# Side-chain choices for a minibinder against an AraC effector-binding domain

How does a small helical protein cover a surface that is both oily and acidic? This site, on an AraC effector-binding domain-containing protein from Actinomycetes, mixes prolines and aromatic rings with carboxylates, so a binder must bury nonpolar surface without stranding charges. Nothing here is measured: all structures and effects on binding are model predictions.

Target: MGEPQVVERAAQPYAAIGRSVTMAQLGEVLPPLNARVADWLDEHGGRISGPPFWRYRVIDMERELRVDVGFPTETVLDGDDEVSTGELPAGRYVDVVHHGHPDTLVGATADLLAWAEAQGLVFDRHDGPDGDVWESRLEFYLTDPDDEPDLGAWDTELAFKLA

Starting binder, 69 residues: MLNMTKEERKEFLFERYERLLKLYEEYKNTDDRRKRWELYLGINQTQRIIYGFVPKEEVKEYFKELREQ

Predicted starting complex, target first:
């Protein structure tokens, strides 16, 4: 697993579908929506410019999470009632690429958060009425599954925006 | 969810494990790129969910018991 770093990210055009789901529903409800965004982009002349991402907007582990799932795009498109578009925020992020089986991703996330605290870094987040509100808490799924069937070799990038 | 009993975690694990078996089988057998990405994400997140709620030692115990049946 790579060491966390503070990186500067440019604004990144994207298209996504957002949903409110429980933790238990994440793995069932959201993954088909990434595929739907890809199809939507084909239908609307959009071009995917990077790996699929999940963006955790609001986190309440005991109730529900608000998660956007989608793809980076080359340009900002006009969205509709189904697909939202815009830019992932520019700024400083704590960034790490997790190499390994997804059963260790919870630990890698915890390690990133602990590392940032030890550095005295402050995330762009706040407590809201519906949970922990994050400006930009991103997961990018870097592995092309056509090329890598071994879960132990999968790469997931965690990118959490700083204040 | 951090307040699940051990029995509740075992049931939670069973349901997710059954889903994982189906997802992994489809993942290995599909030749549709969009479906393969969907299954990849589903497997990724279902694994994360299991280990987010169920201690590693309890997952190990579950699989040991399953093999003994």

Each candidate makes replacements in the binder and is compared with the reference, the best design so far. Initially, that is the starting binder, which meets the target mainly through its second helix.

## Y24F + Q45F

This candidate is inferior by the score, and no reliable binding pose emerges. In the reference, binder Tyr24 rests against target Leu151, while binder Gln45 lies on Trp54 and hydrogen-bonds to Glu139 and Tyr141. Phenylalanine cannot make those bonds, a plausible cost, though either replacement could be responsible.

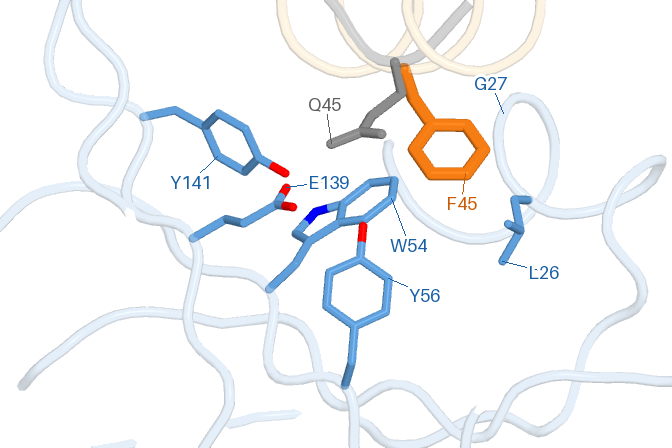
Q45F near target Trp54, Glu139 and Tyr141, with the old side chain gray, the new one orange and target residues blue. Dashes in these pictures mark polar contacts in a single prediction; only those that persist from model to model count as bonds in the text.

## Y27F + I43R

By the score the pair is inferior, and its placement is uncertain. Binder Tyr27 loses the hydroxyl that can bond to the target's Glu148 backbone. Binder Ile43, which touches target Leu151 and Trp154, becomes charged, perhaps a poor match for such oily neighbors.

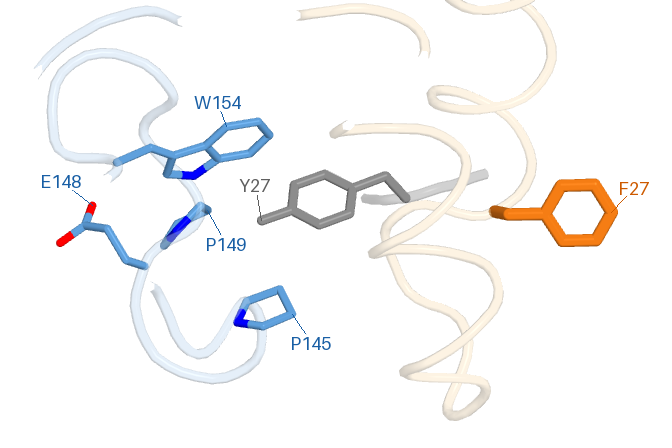
Y27F, laid onto the earlier pose, near target Pro145, Glu148 and Trp154.

## Y24W + W37N

The result is inferior by the score, with no trustworthy pose. Binder Trp37 covers target Pro52, Asp144 and Pro145, and a small amide probably cannot substitute for that broad ring. The added bulk at binder position 24 may also contribute.

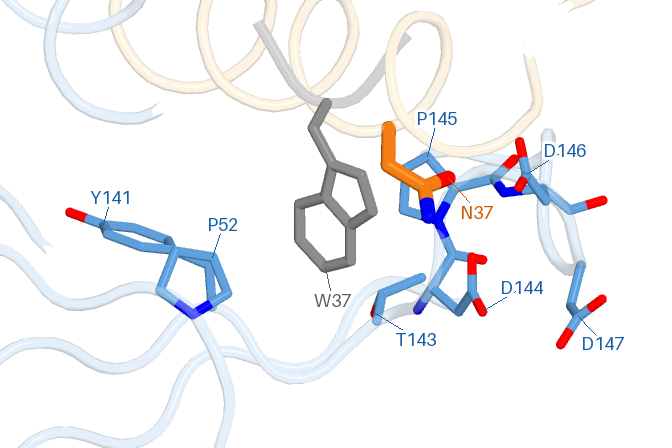
W37N, laid onto the earlier pose, near target Pro52, Asp144 and Pro145.

## Y40F + R48F

This combination scores as inferior and cannot be docked with confidence. Binder Tyr40, against target Tyr141, Thr143, Pro145 and Trp154, loses only a hydroxyl. The greater chemical change is at binder Arg48, whose salt bridge to target Glu139 and hydrogen bond to Tyr56 are impossible for phenylalanine.

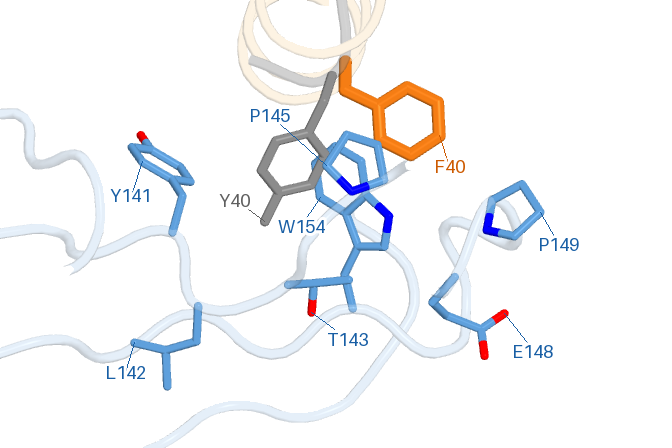
Y40F near target Tyr141, Pro145 and Trp154.

## R16W + R34Y

The score rates this candidate inferior, and its pose is unresolved. Binder Arg16 only grazes target Ala24, but binder Arg34 forms salt bridges with Asp39 and Asp42. Removing a positive charge beside those acids is the likelier problem, though it is not isolated here.

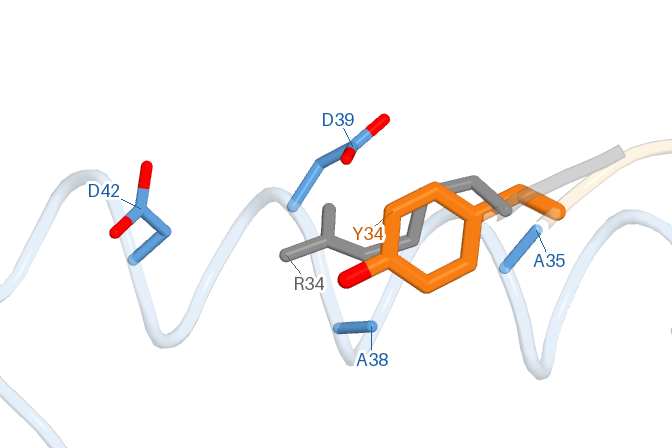
R34Y near target Ala38, Asp39 and Asp42.

## M1Q + Y40E

These replacements are inferior by the score, leaving no dependable complex. Binder Met1 hardly reaches target Glu62. Glutamate at binder position 40 would put a negative charge among rings on an already acidic target, which may be unfavorable.

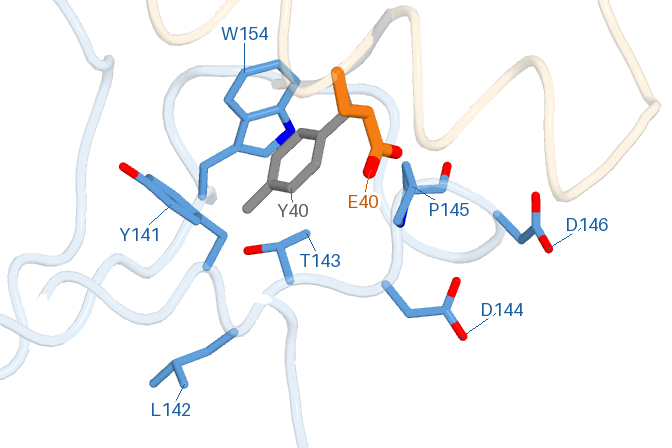
Y40E, laid onto the earlier pose, near target Tyr141, Pro145 and Trp154.

## R48Y

Alone, this replacement is inferior by the score, and the pose becomes unreliable. Binder Arg48 runs along target Leu105 and ends at Tyr56 and Glu139. Tyrosine can hydrogen-bond but is rigid and neutral, suggesting that this spot favors a flexible, positive side chain.

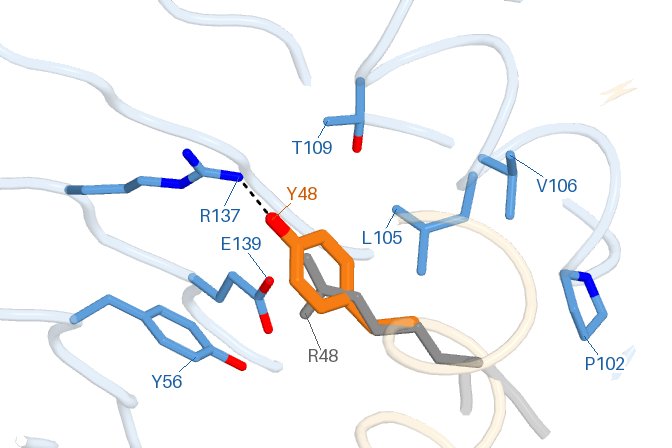
R48Y near target Tyr56, Leu105 and Glu139.

## Q45F + I49F

The candidate is inferior by the score and finds no convincing placement. Binder Gln45 again loses its polar tip, while Ile49, against target Met23 and Leu26, becomes a ring. Crowding is possible, but the two effects cannot be separated.

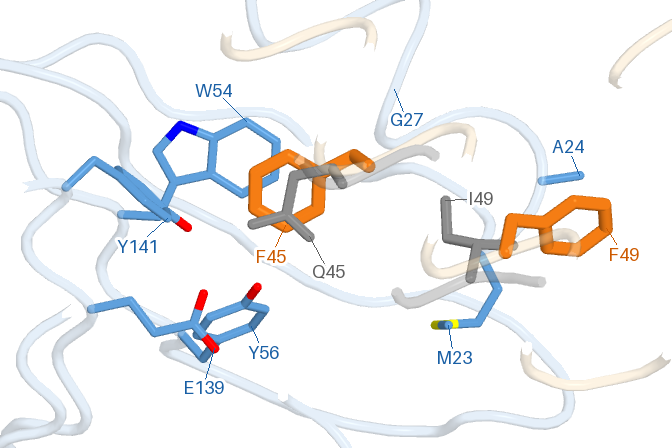
Q45F + I49F near target Met23, Trp54 and Tyr141.

## I49V

This candidate is superior by the score and becomes the reference. Binder Val49 keeps the contact with target Leu26 but drops Met23. Losing a contact does not explain a gain; possibly the shorter side chain lets the helix sit more comfortably.

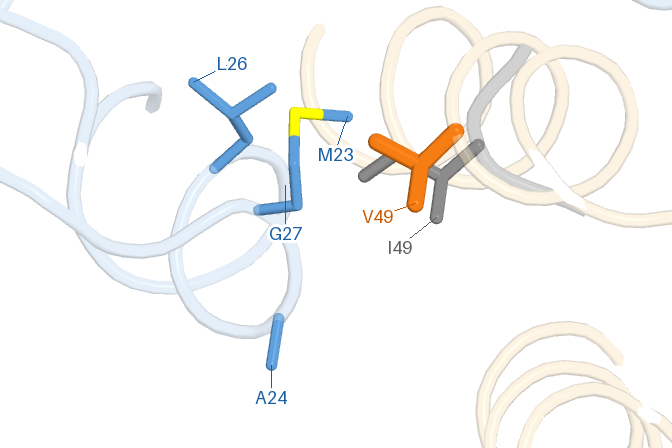
I49V near target Met23 and Leu26.

## Y40A + N44H

The score finds this pair superior, and both replacements carry forward. Binder Ala40 still touches target Pro145 and Trp154. One helical turn away, binder His44 keeps Pro102 and trades Tyr141 for Leu151 and Trp154. Shrinking one side chain may make room for its neighbor's ring, though neither is tested alone.

Elsewhere, binder Leu41 reaches target Trp54 and Gln47 hydrogen-bonds to His101, while binder Tyr24 leaves Leu151.

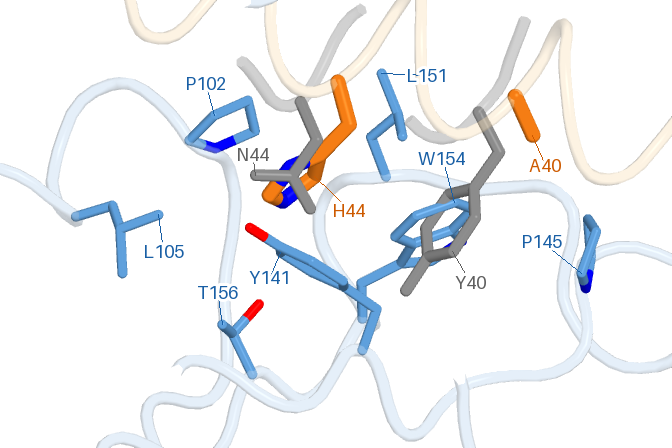
Y40A + N44H near target Pro102, Pro145, Leu151 and Trp154.

## R16Q + Y27Q

Superior by the score, this candidate is the new reference. Binder Tyr27 by now only brushes target Pro145 and Pro149, and Gln27 makes no lasting contact. Gln16, like the arginine, skims target Ala24. The benefit may be indirect, since binder Gln45 gains packing and a hydrogen bond with target Tyr141, and Arg34 gains contact with Ala35.

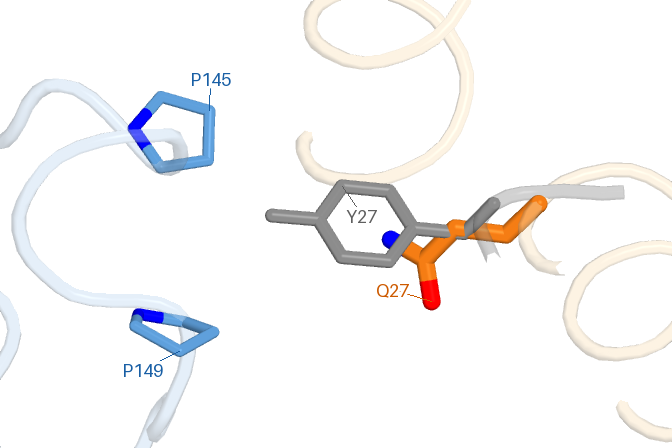
Y27Q near target Pro145 and Pro149.

## W37I + E38F + G42T

This set is far inferior by the score, with no credible pose. In the reference, binder Trp37 spans target Asn34, Pro52, Phe71 and Pro145, Glu38 lies on Pro31, Pro32 and Ala35, and Gly42 just meets Gly27 and Pro31. Losing the broad ring while adding bulk nearby could spoil the fit in several ways.

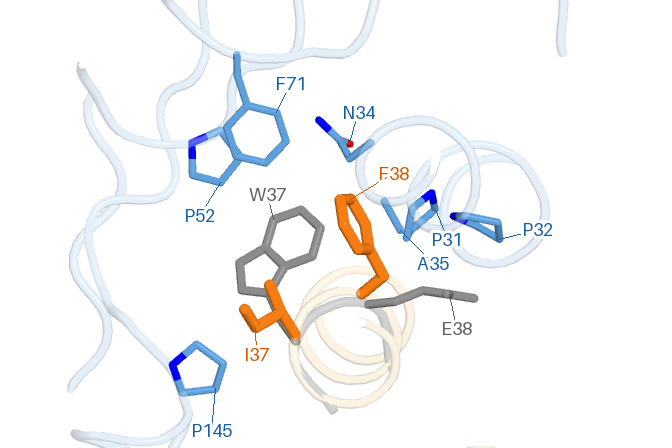
W37I + E38F, laid onto the earlier pose, near target Pro31, Pro32, Phe71 and Pro145.

## M1G + R19L

The pair is superior by the score and is kept. Binder Gly1 has no steady target contact. Leu19 still leans on target Glu28 but gives up arginine's salt bridge and its hydrogen bond to the Ala24 backbone. Binder Lys22 takes over pairing with Glu28, which may make that loss affordable, and Gln45 gains a hydrogen bond to target Glu139.

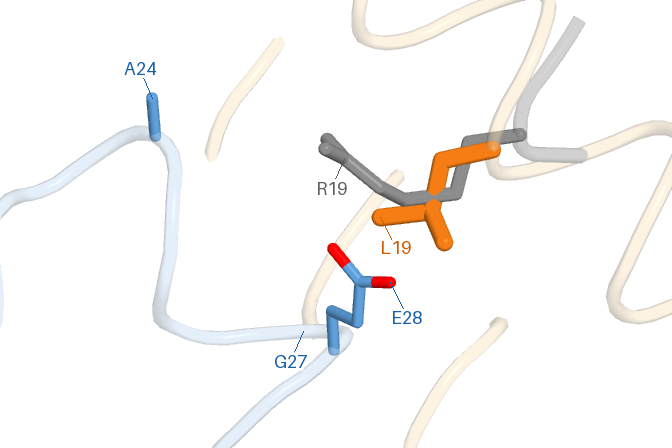
R19L near target Ala24 and Glu28.

## K22R

The score is essentially unchanged, so the reference stays. Either side chain at binder position 22 forms the salt bridge to target Glu28, suggesting that charge matters more than shape.

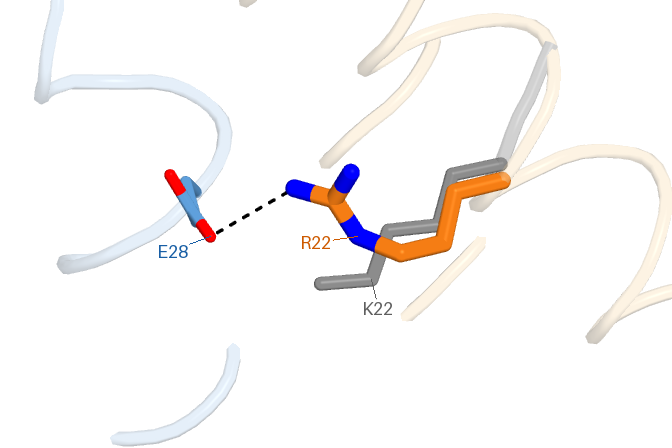
K22R beside target Glu28.

## L2M + Q47I + K56R

Together these are superior by the score, and all carry forward. Binder Ile47 keeps contact with target His101 and Pro102 and extends to Asp103. Binder Arg56 retains the salt bridge to Asp103 and adds a hydrogen bond to its backbone, while Met2 remains marginal at target Glu62.

A closer fit around Asp103 may outweigh binder Gln45 losing its hydrogen bonds to target Glu139 and Tyr141, but no single replacement can be credited.

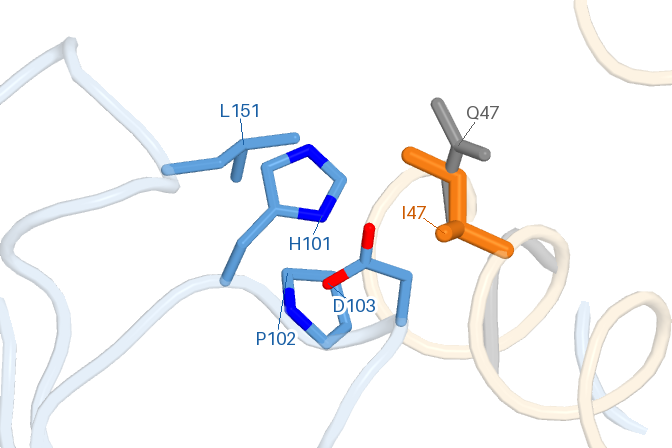
Q47I near target His101, Pro102 and Asp103.

## K22R + R48K

This candidate is about level by the score and is not adopted. Binder Arg22 again pairs with target Glu28. Binder Lys48 reproduces arginine's contacts with target Tyr56, Leu105, Val106 and Glu139. Set beside R48Y, this supports a preference for a long, flexible cation.

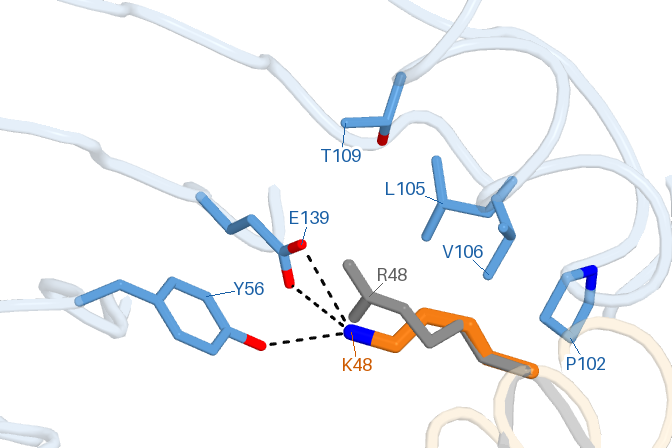
R48K near target Tyr56, Leu105, Val106 and Glu139.

## L41W + V49L + G52Y

By the score, this candidate is far inferior. Binder Trp41 reaches target Pro145 and Trp154 but loses Trp54, Leu49 keeps Met23 but loses Leu26, and Tyr52 meets Met23, Met61 and Val106. Binder Trp37 and Glu38 both leave target Ala35. The combined bulk may shift the helix, so new contacts need not mean a better fit.

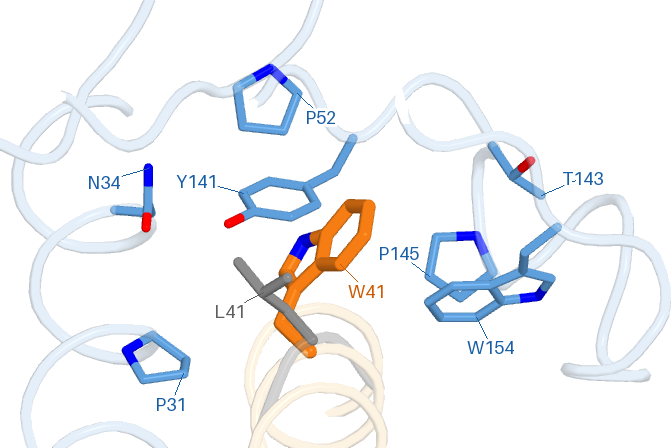
L41W near target Pro31, Tyr141, Pro145 and Trp154.

## K22R + E38S

The score shows no real difference, and the reference stands. Binder Arg22 keeps the bridge to target Glu28. Ser38 only skims target Pro31, Pro32 and Ala35, where glutamate sits snugly, and binder Trp37 loses Ala35 and Phe71. Those particular contacts appear dispensable.

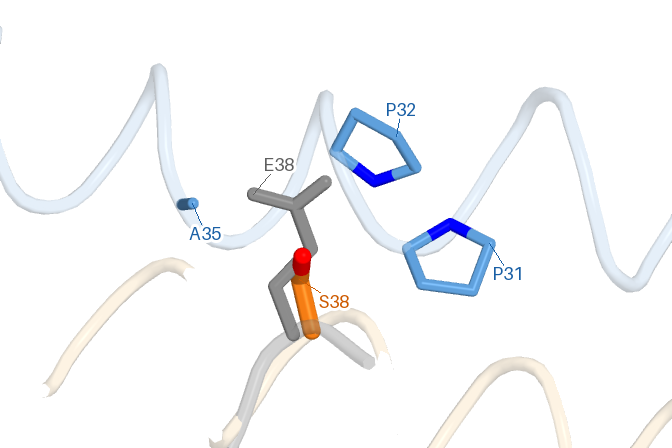
E38S near target Pro31, Pro32 and Ala35.

## What the predictions favor

The best design is the reference established by L2M + Q47I + K56R, which also carries M1G + R16Q + R19L + Y27Q + Y40A + N44H + I49V. It is far superior to the start by the score, and its predicted interface is confident.

Final binder: GMNMTKEERKEFLFEQYELLLKLYEEQKNTDDRRKRWELALGIHQTIRVIYGFVPREEVKEYFKELREQ

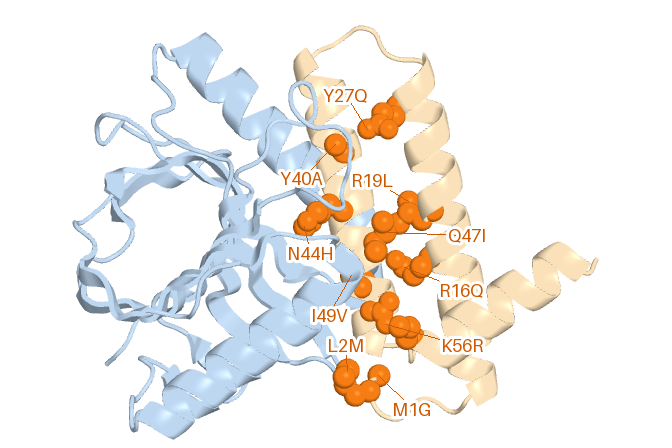
The final complex, with the target pale blue, the binder pale orange and side chains that differ from the start as orange spheres.

The predictions favor positive side chains facing the target's acids. Binder position 48 takes arginine or lysine for Glu139, and position 22 takes either for Glu28. Binder Arg34 pairs with target Asp39 and Asp42, Arg33 with Asp144 and Asp146, Arg36 with Asp146, and Arg56 with Asp103, although their individual contributions are untested.

Between these charges, the second helix carries the packing, mostly with modest side chains. Binder Ala40 and His44 share target Trp154, Leu41 and Gln45 meet Trp54 and Tyr141, Ile47 covers His101 through Asp103, and Val49 fits against Met23 and Leu26. Binder Trp37 provides a broad ring against target Phe71 and Pro145, while position 38 tolerates glutamate or serine.

The clearest thing to avoid is a neutral aromatic at binder position 48. With less certainty, because the replacements come in groups, the predictions also disfavor shrinking Trp37, removing Arg34's charge, placing an acid at 40, and adding large rings at 41, 45, 49 or 52.